Researcher: The target is PurS, a phosphoribosylformylglycinamidine synthase subunit from a Nitrososphaeria archaeon: MFIHNRKIRGSRMGNRIWSVLVSIELKDGIRDPEGETIAQDLFHRSGRAFVKGVRVGKLLRMEVKARSGEDAVEMVRRACEELRLYNPAVHTCRVWVEV

The starting minibinder is: MEIEKLTEKQYQKALAKYGKPYKARASDIELPVTNKNGKYYLFAVKDGKYYYYDKEFSPEEELKILKEFIKKIEQ

A model of the two together, with the target as the first chain:
Amino acid sequence: MFIHNRKIRGSRMGNRIWSVLVSIELKDGIRDPEGETIAQDLFHRSGRAFVKGVRVGKLLRMEVKARSGEDAVEMVRRACEELRLYNPAVHTCRVWVEV
Amino acid sequence: MEIEKLTEKQYQKALAKYGKPYKARASDIELPVTNKNGKYYLFAVKDGKYYYYDKEFSPEEELKILKEFIKKIEQ
């Protein structure tokens, strides 16, 4: 009895490659001197007062093998915590799929 | 694909009902995505407008369906 063997033979067990982004920023309330310098010395000094503030962070772009977008996000979030890519006491880590 | 356009109140109620989604994004469109028991619930916000679509589909089809949803919203 054959159970949908086309899916088994022609694909990697349902896995897809997901583009996953991770942003790591300082939490609200924690001073960000680099962001302050950019806002003050670049935007405000040049007359661009419409910028009320600047926060600087890191953006990681990953290609992730996963069965679903939810799995991709959860696996990446967990790995970021375990590998200590950020400090949860002072950073906010956001993870999402880019489509 | 028959996309529903919701009011903001309807959108927030639906989003709260279906639990914690993961987030997807395409350009200026943010898309919460939830899967409960094989049924996907797709949400999107673009230019102050709220969109919704649900359907049962396999995880293999997920990325394709997300792309179709985005394409319909951008039309």

Where does it sit?

Modeller: Its second strand pairs with the target's backbone at Val97 and Val99, while its second helix lies against the target's Trp18 and Ser68. All structures and outcomes here are computed, with no experimental check.

Researcher: The binder's Ala24 rests on target Val97, Tyr40 grazes Ser68, and Leu63 leans on Trp18. Is binding predicted to survive Ala24Leu + Tyr40Phe + Leu63Arg intact?

Modeller: No, it weakens greatly, and no reliable pose emerges. Crowding at 24 or a charge in the hydrophobic contact at 63 could be responsible.

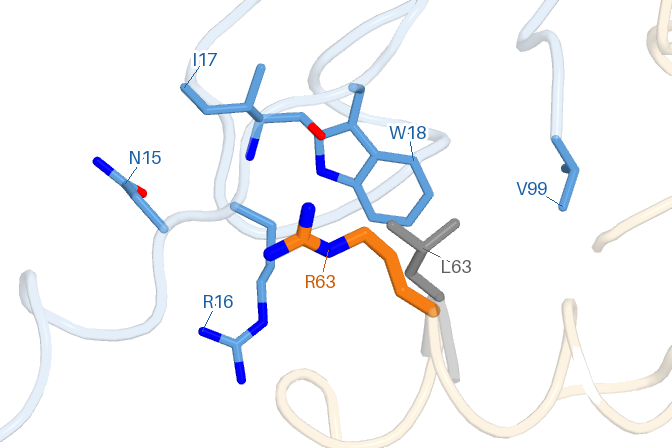
Leu63Arg overlaid on the earlier pose near target Arg16 and Trp18, with the old side chain gray, the new orange and the target blue. Only one of the repeated predictions is pictured each time, with dashes for its possible hydrogen bonds; the discussion ignores those that don't recur across predictions.

Researcher: Binder Arg25 makes the strand's bonds to target Val97 and Val99 and touches Trp96, near the like-charged Arg94. Pro59 brushes Arg67. Evaluate Arg25Tyr + Pro59Ile: better, worse or equivalent?

Modeller: A far worse predicted binder, with no dependable placement. Removing a possible charge repulsion seems insufficient.

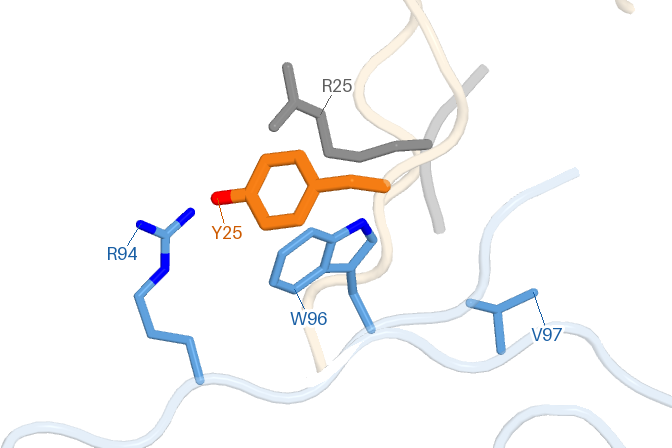
Arg25Tyr overlaid on the earlier pose, beside target Arg94 and Trp96.

Researcher: Binder Tyr22 nestles against target Gly69, Glu70, Val73 and Val97. What is the expected outcome of Tyr22Phe + Arg25Trp?

Modeller: Probably much diminished binding. The pose is uncertain, so I can't distinguish losing the hydroxyl from adding the bulky ring.

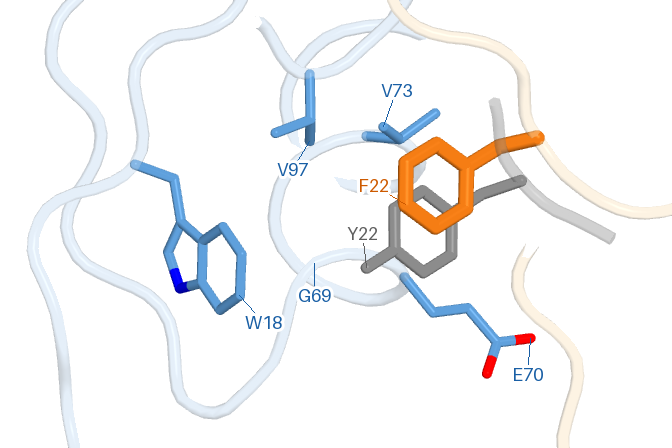
Tyr22Phe overlaid on the earlier pose, near target Glu70, Val73 and Val97.

Researcher: Binder Lys23 bonds to target Val97 through its backbone, and Pro32 has no steady contact. Does predicted binding survive Lys23Glu + Pro32Phe?

Modeller: Yes, and it improves, so both carry forward. Glu23 keeps the backbone bond, meets Trp96 and forms a salt bridge with target Arg94. Phe32 stays off the target, and binder Leu66 loses Val99. The charge pairing plausibly helps, though it isn't isolated.

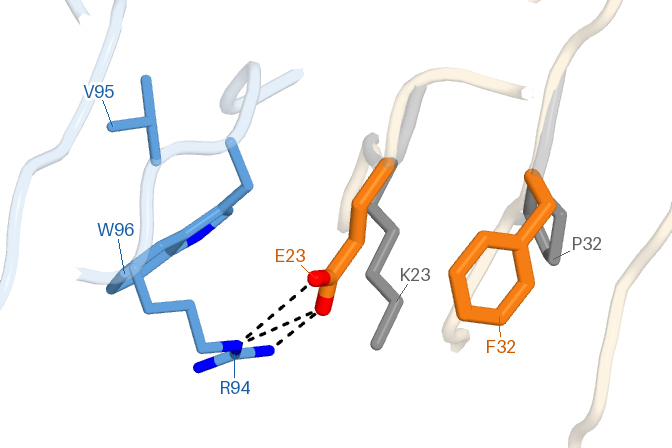
Lys23Glu + Pro32Phe, with target Arg94 and Trp96.

Researcher: Binder Pro59 skims target Arg67, Leu63 contacts Arg16 and Trp18, and Lys64 has no stable partner. How does Pro59Val + Leu63Met + Lys64Glu compare?

Modeller: A better predicted binder, now the best design so far. Val59 settles against Arg67 and Ser68, Met63 keeps leucine's contacts, and Glu64 forms a salt bridge with Arg16. Closer packing and complementary charge may both contribute.

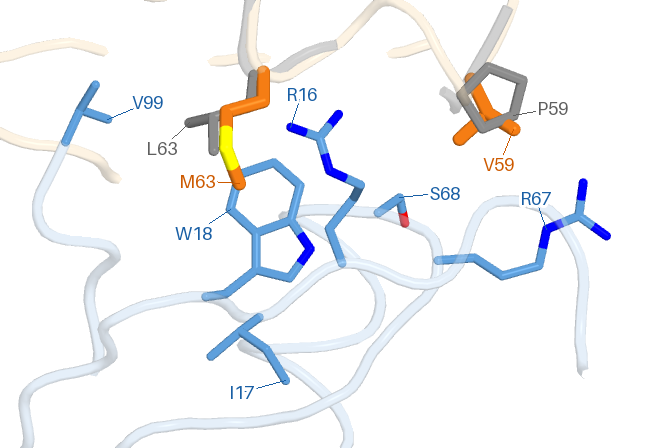
Leu63Met + Pro59Val, with target Arg16, Trp18, Arg67 and Ser68.

Researcher: Binder Ala24 touches target Val97, Glu64 pairs with Arg16, and Leu66 now rests on Trp18. What is expected of Ala24Val + Glu64Lys + Leu66Met?

Modeller: Probably much weaker binding. Val24 adds Val99 and Met66 keeps Trp18, but Lys64 loses the salt bridge. That loss is a likely contributor, since lysine and arginine repel.

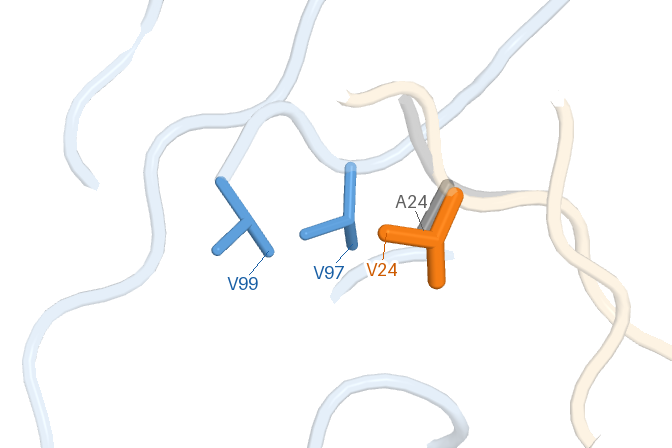
Ala24Val beside target Val97 and Val99.

Researcher: Binder Glu62 lies against target Trp18 and Ser68 and hydrogen-bonds to Gly69's backbone. With Tyr22 and Arg25 placed as before, does modelled binding survive Tyr22Trp + Arg25Ala + Glu62Arg?

Modeller: No, it falls sharply, leaving no credible pose. Arginine probably can't replace glutamate as a hydrogen-bond acceptor, though the other changes may matter too.

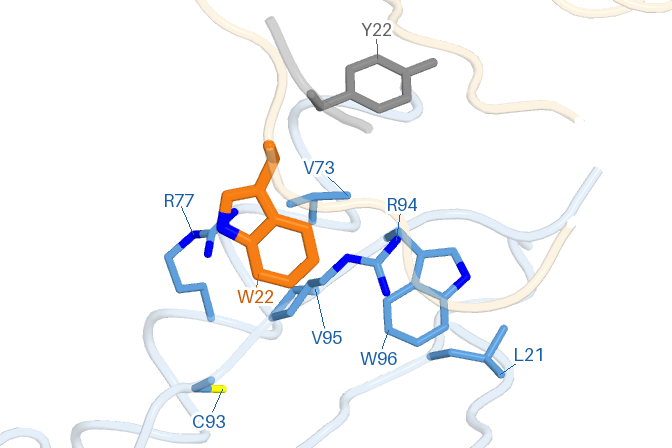
Tyr22Trp overlaid on the earlier pose, near target Val73, Arg77 and Val95.

Researcher: Binder Glu62 and Leu66 both contact target Trp18. Is Glu62Met + Leu66Gln better, worse or equivalent?

Modeller: Far worse, as predicted, with its position unresolved. Methionine presumably forfeits the Gly69 bond, while glutamine puts a polar group against the ring.

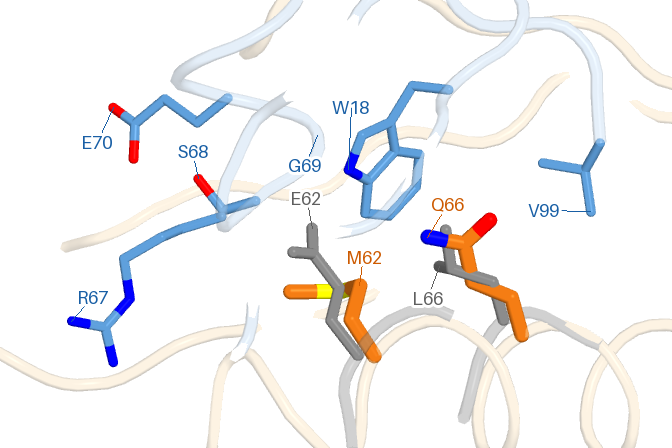
Glu62Met + Leu66Gln overlaid on the earlier pose, near target Trp18 and Gly69.

Researcher: Binder Ala24 meets target Val97, Ala26 now just grazes Val99, and Glu62 holds Gly69. What is the expected outcome of Ala24Phe + Ala26Phe + Glu62Ala?

Modeller: Probably greatly diminished binding, without a trustworthy pose. The rings may crowd the paired strands, and alanine lacks glutamate's acceptor.

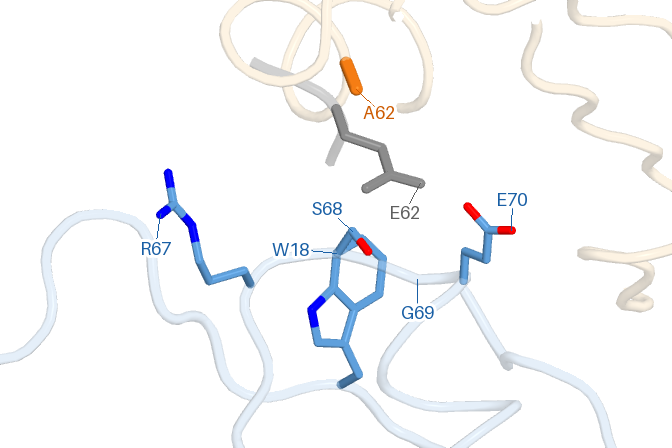
Glu62Ala overlaid on the earlier pose, near target Trp18, Ser68 and Gly69.

Researcher: Binder Leu31, in the third strand, has no lasting target contact. Does predicted binding survive Leu31Ile intact?

Modeller: No, it weakens. Ile31 doesn't engage the target either, so contacts don't explain it.

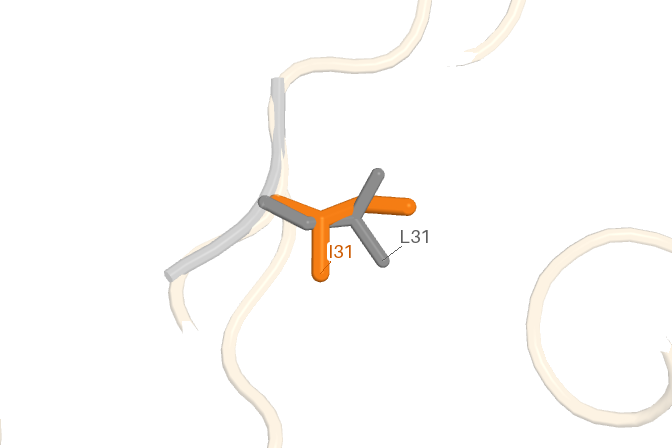
Leu31Ile, with no target residue close enough to draw.

Researcher: Binder Tyr22 sits by target Val73, Glu23 pairs with Arg94, and Arg25 touches Trp96. How would you evaluate Tyr22His + Glu23Gln + Arg25Leu?

Modeller: A much worse predicted binder, lacking a convincing placement. Neutral glutamine can't keep the salt bridge, and histidine may cover the hydrophobic patch less well.

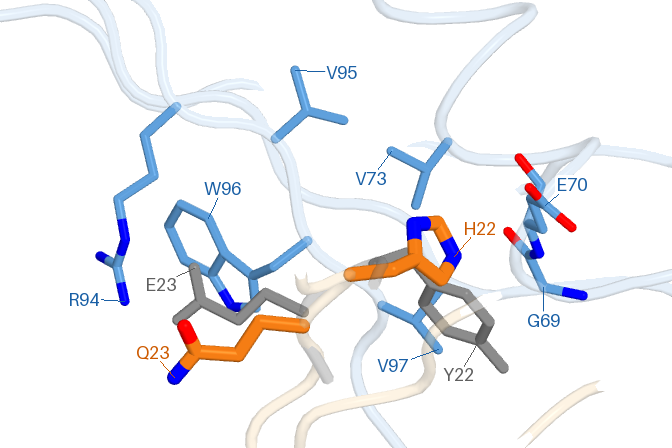
Tyr22His + Glu23Gln overlaid on the earlier pose, near target Val73, Arg94 and Trp96.

Researcher: Binder Tyr22 still covers target Val73, and Arg25 still neighbours Arg94. What is expected of Tyr22Leu + Arg25Glu?

Modeller: Probably far weaker binding, with no reliable pose. Glutamate looks complementary to Arg94, but losing the ring at 22 could mask any benefit.

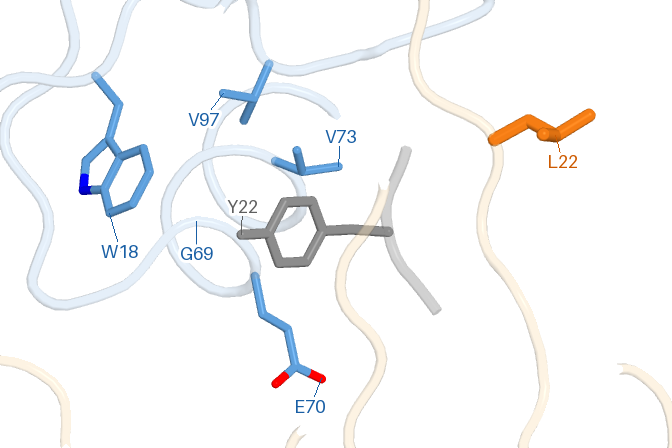
Tyr22Leu overlaid on the earlier pose, near target Glu70, Val73 and Val97.

Researcher: Binder Arg25 touches target Trp96, Ala26 brushes Val99, and Val59 lies against Arg67 and Ser68. Does modelled binding survive Arg25Asn + Ala26Trp + Val59Asp?

Modeller: No, it drops steeply and the pose becomes unclear. Tryptophan may be too large here, or the other changes may sacrifice packing.

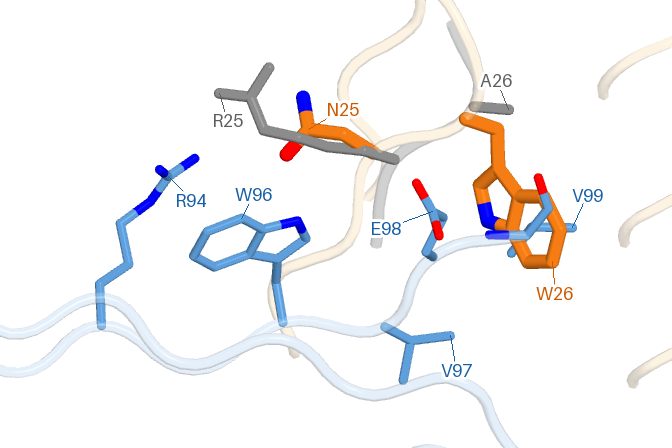
Arg25Asn + Ala26Trp overlaid on the earlier pose, near target Trp96 and Val99.

Researcher: Binder Ser58, in the loop before the second helix, has no steady target contact. Is Ser58Pro better, worse or equivalent?

Modeller: A better predicted binder, and it becomes the best design so far. Pro58 gains no contact, so the interface offers no explanation. Perhaps it stiffens the loop.

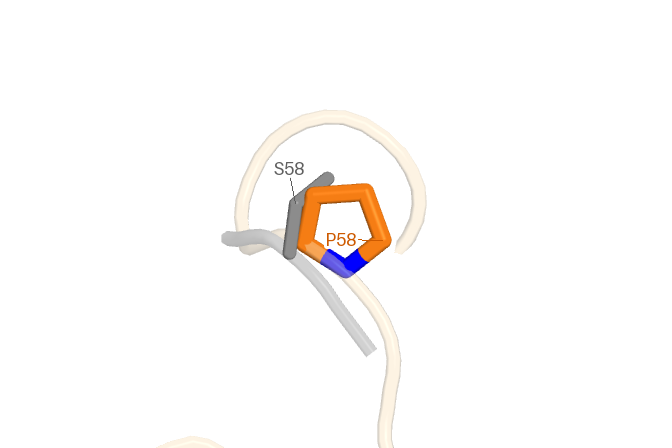
Ser58Pro, with no target residue near enough to show.

Researcher: Binder Tyr22 spans target Gly69, Glu70, Val73 and Val97, while Glu64 pairs with Arg16. What is the expected outcome of Tyr22Phe + Glu64Tyr?

Modeller: Probably much diminished binding. Phe22 keeps those contacts, whereas Tyr64 finds no stable partner. That points toward the lost salt bridge, without clearing the missing hydroxyl.

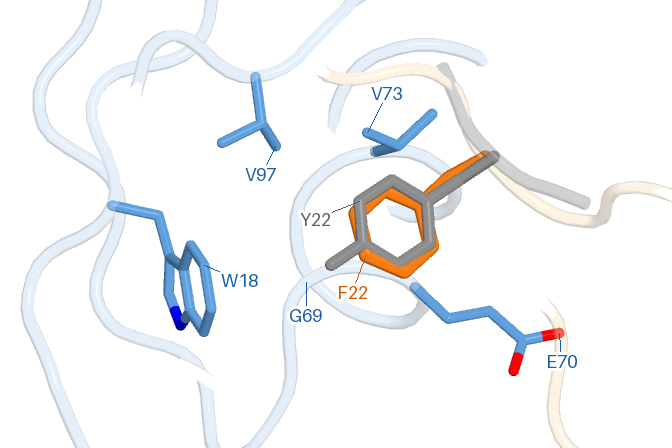
Tyr22Phe against target Gly69, Glu70, Val73 and Val97.

Researcher: Binder Tyr22 and Glu64 have those same partners, and Arg25 keeps its backbone bonds but is now off target Trp96. Does predicted binding survive Tyr22Leu + Arg25Tyr + Glu64Lys?

Modeller: No, it weakens greatly, and no dependable pose remains. Losing both the ring at 22 and the acid at 64 could account for it.

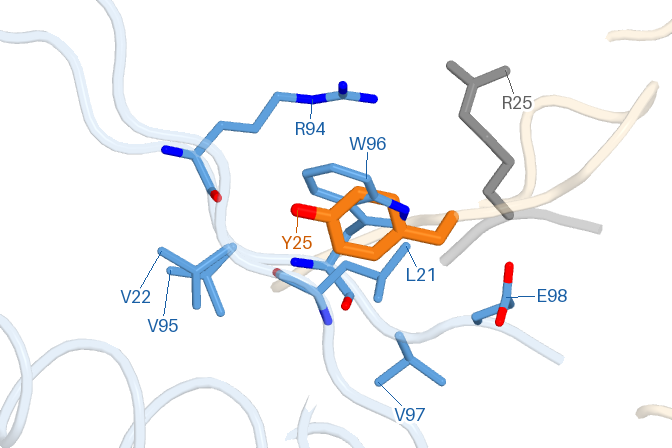
Arg25Tyr overlaid on the earlier pose, near target Arg94 and Trp96.

Researcher: Binder Arg25 lies near target Arg94, Val59 meets Arg67 and Ser68, and Glu64 pairs with Arg16. How does Arg25Phe + Val59Gln + Glu64Asp compare?

Modeller: A worse predicted binder. Phe25 keeps the backbone bonds and reaches Trp96, while Gln59 and Asp64 retain their partners. However, binder Glu60 loses a salt bridge it had formed with target Arg67, which may explain the decline.

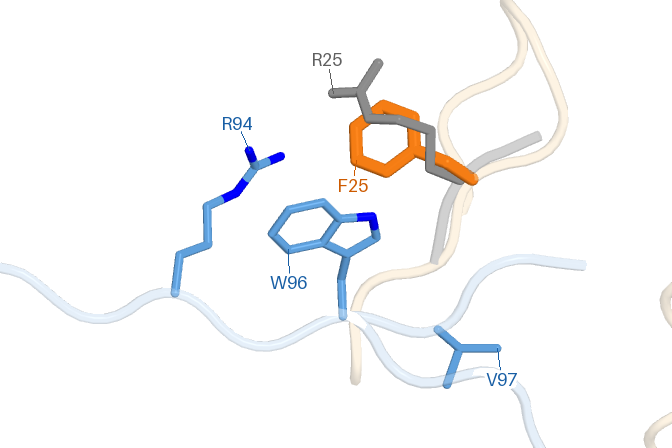
Arg25Phe beside target Arg94, Trp96 and Val97.

Researcher: Which design is best overall?

Modeller: The one carrying Lys23Glu + Pro32Phe + Ser58Pro + Pro59Val + Leu63Met + Lys64Glu. It is predicted to bind far better than the start, with a confidently modelled interface: MEIEKLTEKQYQKALAKYGKPYEARASDIELFVTNKNGKYYLFAVKDGKYYYYDKEFPVEEEMEILKEFIKKIEQ

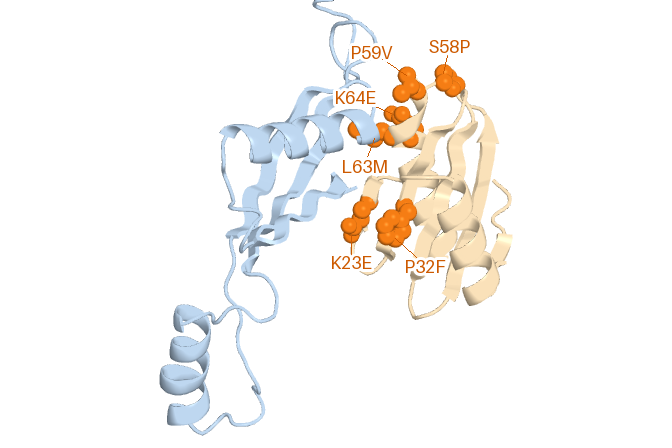
The final complex, with the target pale blue, the binder pale orange and changed side chains as orange spheres.

Researcher: What does this target want from a binder?

Modeller: The predictions favor a strand paired with target Val97 and Val99, surrounded by acids that meet the target's arginines: binder Glu23 with Arg94, Glu60 with Arg67, and Glu64 with Arg16. Binder Glu62 supplies the bond to target Gly69.

They also favor tyrosine at binder position 22 against target Val73, and small alanines at 24 and 26. Hydrophobic side chains suit the helix, with binder Val59 on target Arg67 and Ser68, Met63 and Leu66 on Trp18, and Ile70 on Val99. Away from the interface, Pro58 and Leu31 are each preferred over the one alternative compared.

The predictions discourage removing those acids, enlarging the alanines, or placing polar side chains at 63 and 66. Every variant replacing binder Tyr22 or Arg25 also fares worse, despite Arg25's like-charged neighbour. Those changes always come in combination, so no single position's role is proven.